The target was SDH assembly factor 2 from Panagrolaimomorpha, or possibly one domain of it. Its site combined several largely polar helical stretches with a short hydrophobic loop.

Target sequence: MIAMQLRGVVNLTTKLAGRTFSAAGTAGRNNIEEQRSRLLYQSKKRGILENDIIIGGFAEKTLPFLNQEQLDAYDRIINGGHMEWDLFYYVSGKKAAPKDLQDCSVFQIMVQYANEKKQ

Starting antibody Fv: VH: QVQLVQSGAEVKKPGSSVKVSCKASGGTFSDHPISWVRQAPGQGLEYLGWIFALAGLTKYNEKFKGRVTITADKSTSTAYMELSSLRSEDTAVYYCARLGFNYRRPEELMDYWGQGTMVTVSS VL: DVVMTQSPLSLPVTLGQPASISCRSSQSIKPEYAWASLYWFQQRPGQSPRRLIYKISNRDSGVPDRFSGSGSGTDFTLKISRVEAEDVGVYYCMQFFDPLFTFGQGTKLEIK

Co-folded model of the target and the binder:
């Protein structure tokens, strides 16, 4: 349980709750830890519950262990303009993803996570 | 409850290699990184690296770059650490560990350590 | 490279007295980071290490409340309010940053 959430509405972990990781504008900064924190926030705040769970869950387990190149790829996946239902269908395997996603190693990991979560 | 059980003690000659196993049970394996840490006699803990099997990712302490290889077998829930070109200063107890980073699920926050594997490098 | 420096390296303490262990990191830790943080471990004689504190000040489950962590930026402290015989061992700080873990040198706590 993340204590931030003791500030519950915090879209970013913690500390927590009313705090605004990245809210001060992460554009133009190249700090991997700030990018991870922003991406966690964005992964948990998708727009449909299914993606909050699958994409948010993936982020909680995986983002700390991705390198910069992989974080940039993930950033493009979740912020690249896909409709939320399309992204859900792609990640859950209910619809064939575009080839550029199919060829993306981070997307492949997301699909694998979603498959293991069904178990 | 999660358990990490390591392979037994080894005695090796300088210049050879050692591969230590770490079998996980009692929880999910692939979605938690497995870390490797060593401790020379009378000395502190030294981080070697980790593997995150779900993501197929590894990270190594640069001190050991080129000599350490960490792998995993998802089907047997086993992580491996191989150290090559052994030297006498590599004599140590080698630990595997699963450190919890999922702060939203308290049951996945706990750390778990293997029992340690003594590797002795002697001429 | 992140360097973690502990002080003191040896800490003899009278039973029932407080103990304090310092850890300095070469990299600053900000509270808004989701994962990059500071952790404390205990290793009792003959045992595997065990985590006591995660994210600077949070006790792991089953850790007695006489243990507390504090600090910010580059300077961190582990305190034991009243040392007990079972607290003998070596204490390590550890930083997770840029997905690598680095331990301090350790502080050996002994009962006088």

Residues are numbered sequentially along each chain, with antibody residues marked VH or VL. At the start, both chains gathered around the target loop bearing Leu63, Pro64 and Phe65. VH also reached target Lys61 and the helix from Ile109 to Glu116, while VL lay along the helix from Glu33 to Leu40. All structures and binding outcomes here were computed by structure prediction, not measured.

## Step 1: VL Glu32Leu/Tyr33Lys

With VL Glu32Leu/Tyr33Lys in CDR-L1, predicted affinity fell sharply from the starting design. VL Glu32 had only grazed target Ser37, while VL Tyr33 had rested against target Glu33. The variant could not be placed reliably, so its contacts were unknown. Losing the aromatic ring may have mattered, but neither substitution was isolated.

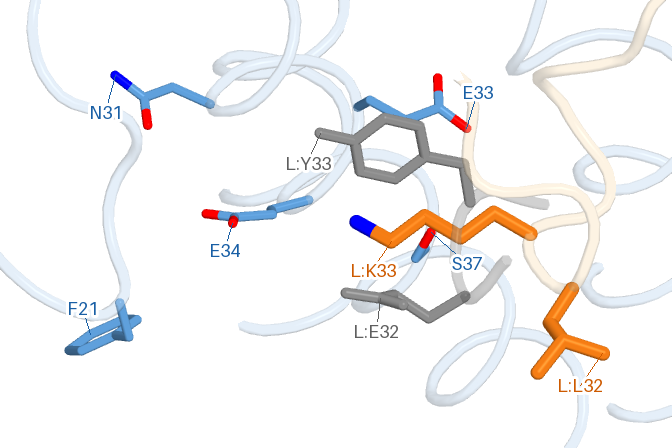
VL Glu32Leu/Tyr33Lys near target Glu33, Glu34 and Ser37, with old side chains gray, new ones orange and target residues blue. Each close-up shows one of several predicted models, with close polar atoms joined by dashes; some don't hold up in repeat predictions, and the text doesn't count them.

## Step 2: VH Leu54Ile/VL Glu32Ile

VH Leu54Ile/VL Glu32Ile also brought a large fall in predicted affinity, and the starting design stayed. VH Leu54 had lain against target Gln112, Tyr113 and Glu116, but the variant gave no dependable pose. Isoleucine branches close to the backbone and may have disturbed either loop. Both steps had made VL Glu32 hydrophobic, suggesting a shared cause without proving it.

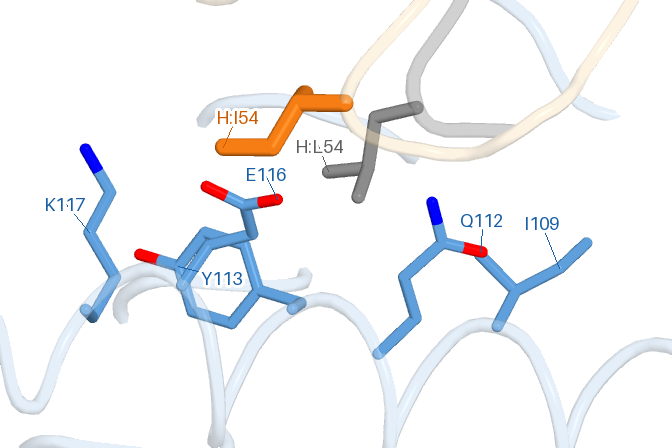
VH Leu54Ile beside target Gln112, Tyr113 and Glu116.

## Step 3: VH Phe52Leu/VL Trp35Phe

After VH Phe52Leu/VL Trp35Phe, predicted affinity rose, making this the best design so far. VH Leu52 still touched target Thr62 and Phe65 but no longer Lys61. VL Phe35 kept target Arg36, Leu40, Leu63 and Pro64 and gave up Glu60. The smaller hydrophobic side chains may have fitted around the loop without crowding its charged neighbours, though the credit could not be divided between them.

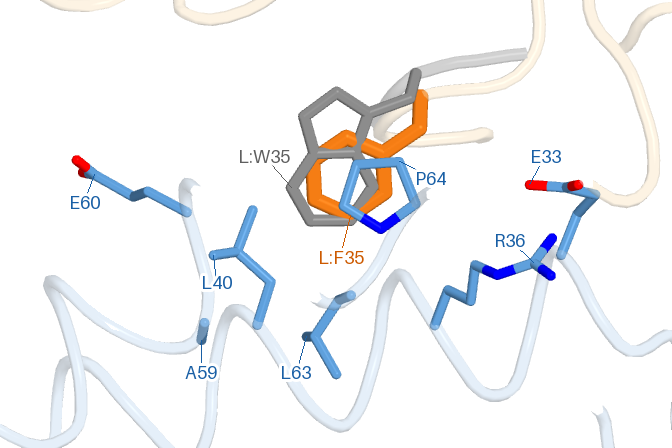
VL Trp35Phe among target Arg36, Leu40, Glu60, Leu63 and Pro64.

## Step 4: VH Leu52Asp

VH Leu52Asp sent predicted affinity far below the best design so far and was dropped. The leucine had covered target Thr62 and Phe65, whereas the aspartate variant had no trustworthy placement. A site that accommodated phenylalanine and leucine probably offered a carboxylate little return for shedding its water.

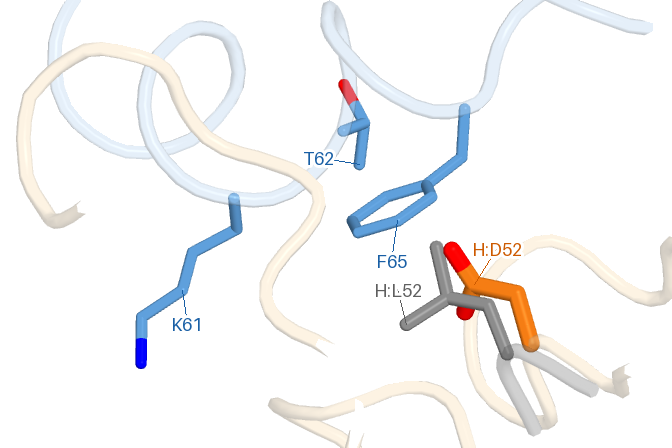
VH Leu52Asp laid onto the earlier design's pose, beside target Lys61, Thr62 and Phe65.

## Step 5: VL Pro99Ser

VL Pro99Ser in CDR-L3 raised predicted affinity and was carried forward. Proline had leaned on target Phe65; serine instead formed hydrogen bonds with target Arg36 and the backbone of Pro64. A small hydroxyl side chain seemed to suit this polar edge of the loop, even though VL Asp98 now sat near the similarly charged target Glu33.

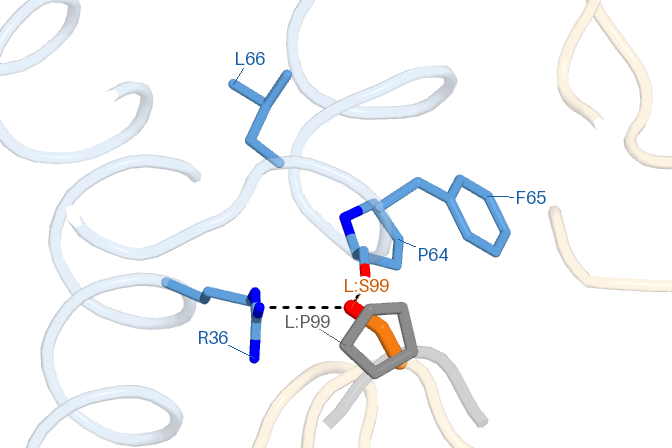
VL Pro99Ser with target Arg36, Pro64 and Phe65.

## Step 6: VH Leu54Asn/VL Ser99Tyr

With VH Leu54Asn/VL Ser99Tyr, predicted affinity fell steeply from the step 5 design. VH Asn54 kept the leucine's contact with target Gln112 but lost Tyr113. VL Tyr99 lay against target Phe65 and Asn67 without the serine's hydrogen bonds, and VH His32 lost its bond to target Lys61. New aromatic packing apparently did not repay these losses, although either substitution could have been responsible.

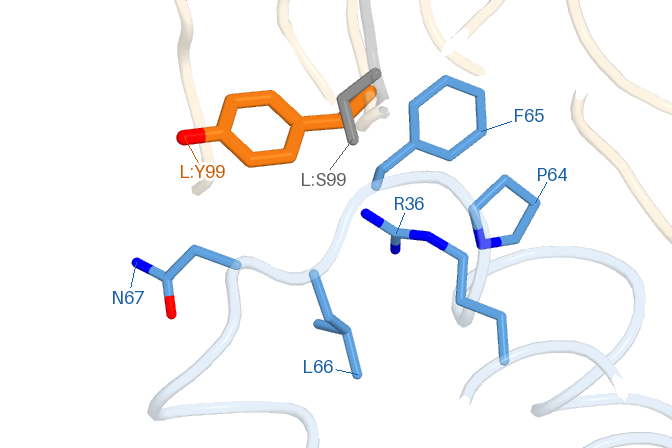
VL Ser99Tyr near target Arg36, Pro64, Phe65 and Asn67.

## Step 7: VH His32Tyr/Thr58Glu

VH His32Tyr/Thr58Glu left predicted affinity about level and was not kept. Tyrosine preserved the histidine's hydrogen bond to target Lys61 and added packing there, while VH position 58 made no lasting target contact in either form. Near target Lys117, VH Asp31 gained a salt bridge and VH Arg105 was no longer close, without evident benefit.

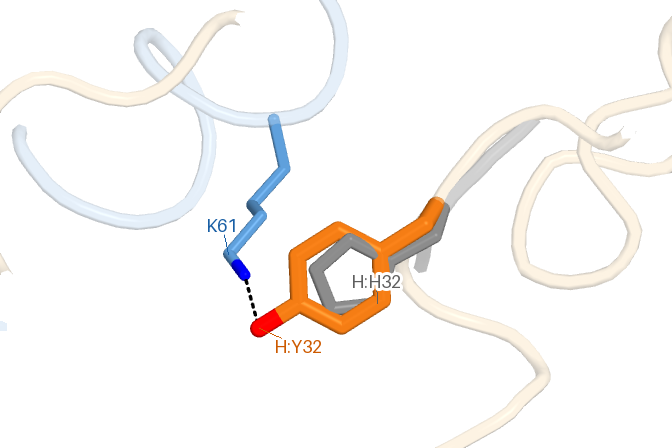
VH His32Tyr beside target Lys61.

## Step 8: VH Leu54Gln

VH Leu54Gln made little difference to predicted affinity, so leucine stayed. Glutamine retained the packing against target Tyr113 and hydrogen-bonded to the backbone of target Ile109, while its own backbone bonded to target Gln112. Being longer than asparagine, it could perhaps keep Tyr113 within reach while trading other packing for polar contacts.

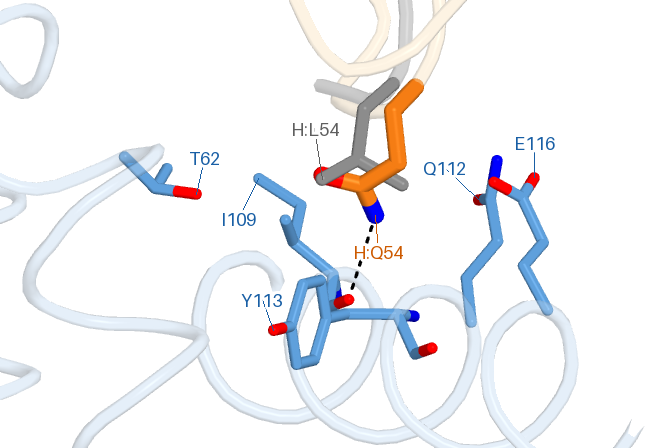
VH Leu54Gln against target Ile109, Gln112 and Tyr113.

## Step 9: VH Asp31Glu

Under VH Asp31Glu, predicted affinity held steady, and aspartate was retained. The longer acid kept the packing and salt bridge with target Lys61 and also paired with Lys117, but approached the target's negative Glu116. That repulsion, along with contacts lost elsewhere to target Asn30, Glu60 and Pro64, may have cancelled the gain.

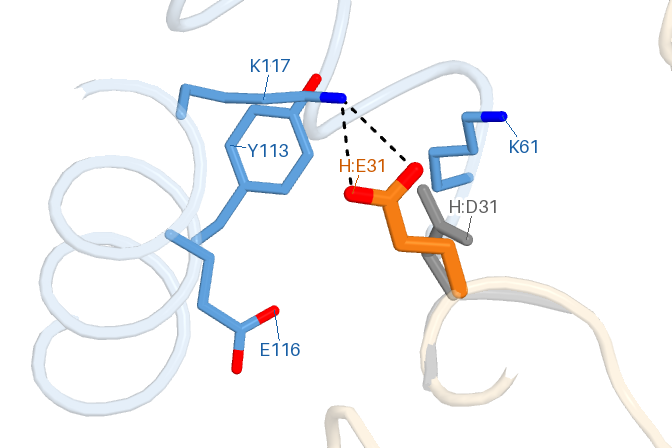
VH Asp31Glu among target Lys61, Glu116 and Lys117.

## Step 10: VH Phe101Ile

VH Phe101Ile in CDR-H3 scarcely moved predicted affinity and was set aside. Phenylalanine had touched target Pro64 and Phe65, while isoleucine reached only Phe65. VL contacts also shifted, leaving target Arg29 and Asn30 in places and gaining Asn31. Hydrophobic cover of Phe65 seemed sufficient here, with or without a ring.

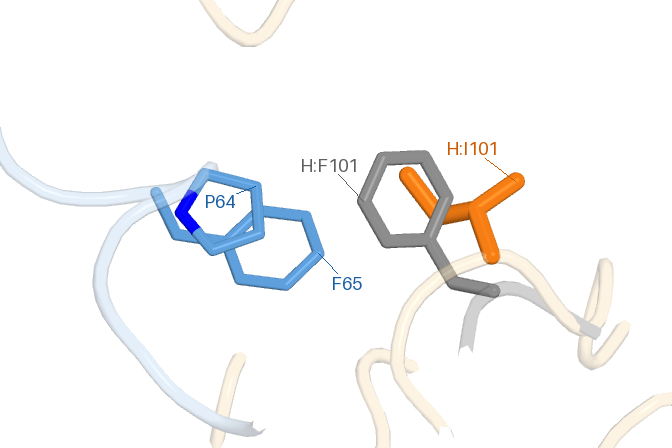
VH Phe101Ile next to target Pro64 and Phe65.

## Step 11: VL Phe96Tyr

With VL Phe96Tyr, predicted affinity was essentially unchanged, and phenylalanine remained. Tyrosine kept the packing against target Pro64 and added hydrogen bonds to its backbone and to target Glu33. It left target Phe65, which VL Phe101 now touched. The new bonds may only have repaid the cost of burying a hydroxyl.

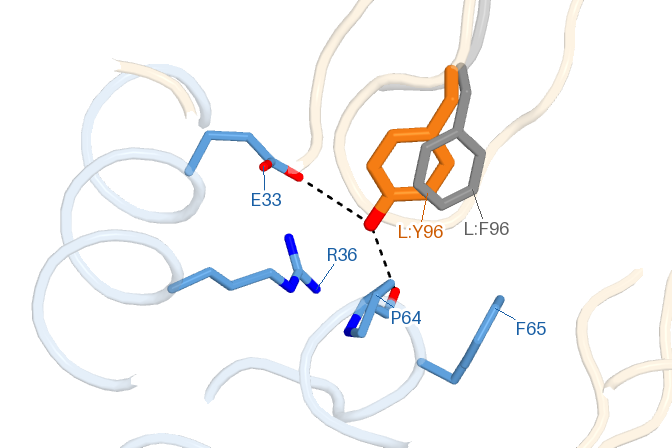
VL Phe96Tyr with target Glu33, Pro64 and Phe65.

## Step 12: VH His32Tyr

VH His32Tyr alone roughly matched the predicted affinity of the best design so far, without replacing it. As in step 7, tyrosine kept the hydrogen bond to target Lys61 and added packing. Either polar ring appeared adequate, and the comparison suggested that VH Thr58Glu had contributed little.

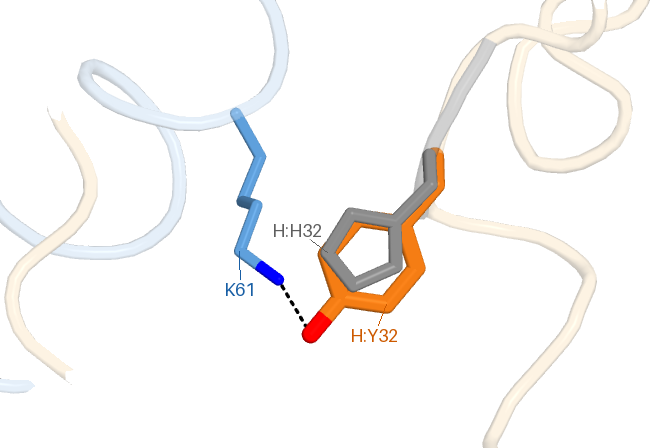
VH His32Tyr and target Lys61.

## Step 13: VH Leu54Gln/VL Asp98Trp

VH Leu54Gln/VL Asp98Trp lowered predicted affinity and was discarded. VH Gln54 again contacted target Ile109 and Tyr113, and its neutral result in step 8 pointed to the tryptophan as the likelier cause. VL Asp98 had touched target Ile32 and formed a salt bridge with Arg36. Tryptophan gave up both and spread across target Thr26, Arg29 and Glu33. The lost charge pairing probably outweighed the broader packing and the relief of repulsion with Glu33.

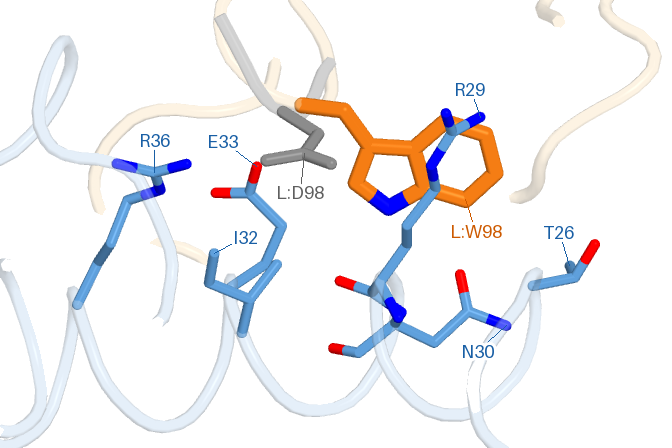
VL Asp98Trp near target Thr26, Arg29, Ile32, Glu33 and Arg36.

## Step 14: VH Asp31Glu/Pro33Ala

After VH Asp31Glu/Pro33Ala, predicted affinity stayed about where it was, and neither substitution was kept. VH Glu31 again bridged target Lys61 and Lys117, and VH Ala33 touched target Phe65 as proline had. VH His32 lost its hydrogen bond to Lys61 while VH Leu57 reached target Gln70, changes that appeared to balance out.

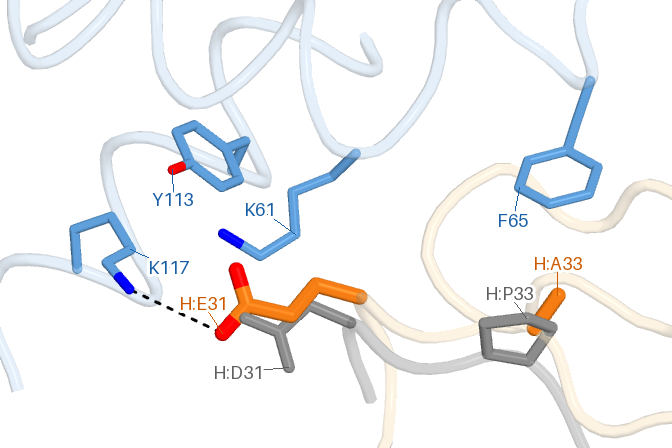
VH Asp31Glu/Pro33Ala with target Lys61, Phe65 and Lys117.

## The final design and the site's preferences

The step 5 design, carrying VH Phe52Leu and VL Trp35Phe/Pro99Ser, finished best overall, with a confidently modelled interface and predicted affinity far above the start.

Final sequence: VH: QVQLVQSGAEVKKPGSSVKVSCKASGGTFSDHPISWVRQAPGQGLEYLGWILALAGLTKYNEKFKGRVTITADKSTSTAYMELSSLRSEDTAVYYCARLGFNYRRPEELMDYWGQGTMVTVSS VL: DVVMTQSPLSLPVTLGQPASISCRSSQSIKPEYAFASLYWFQQRPGQSPRRLIYKISNRDSGVPDRFSGSGSGTDFTLKISRVEAEDVGVYYCMQFFDSLFTFGQGTKLEIK

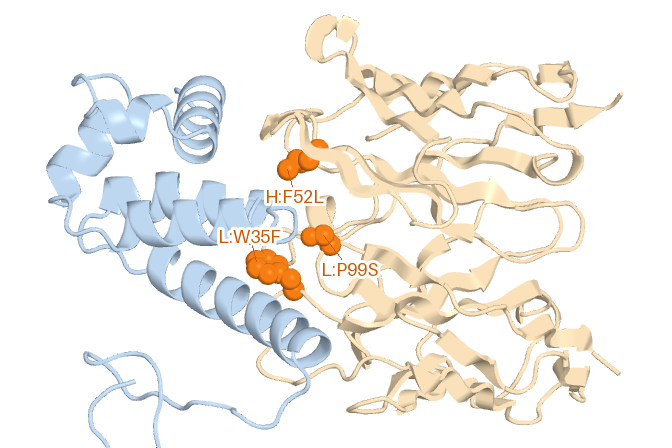
The final complex, with the target pale blue, the antibody pale orange and side chains that differ from the start as orange spheres.

The predictions favored hydrophobic cover around target Pro64 and Phe65, supplied by VH Pro33, Trp50, Leu52, Leu57 and Phe101 and by VL Phe35 and Phe96. Moderate size sufficed: VH Leu52 and VL Phe35 together outperformed larger aromatics. At the polar rim, they favored a small hydrogen-bonding residue at VL 99 and probably an acid at VL 98, both engaging target Arg36.

Facing target Lys61, either acid served at VH 31, as did histidine or tyrosine at VH 32. VH 54 accepted leucine or glutamine, each reaching target Tyr113, and extra contacts at these tolerant positions brought no clear predicted gain. The predictions argued against aspartate at VH 52 and, less certainly because the substitutions came in pairs, against bulky aromatics at VL 98 or 99, isoleucine or asparagine at VH 54, hydrophobic residues at VL 32 and lysine at VL 33.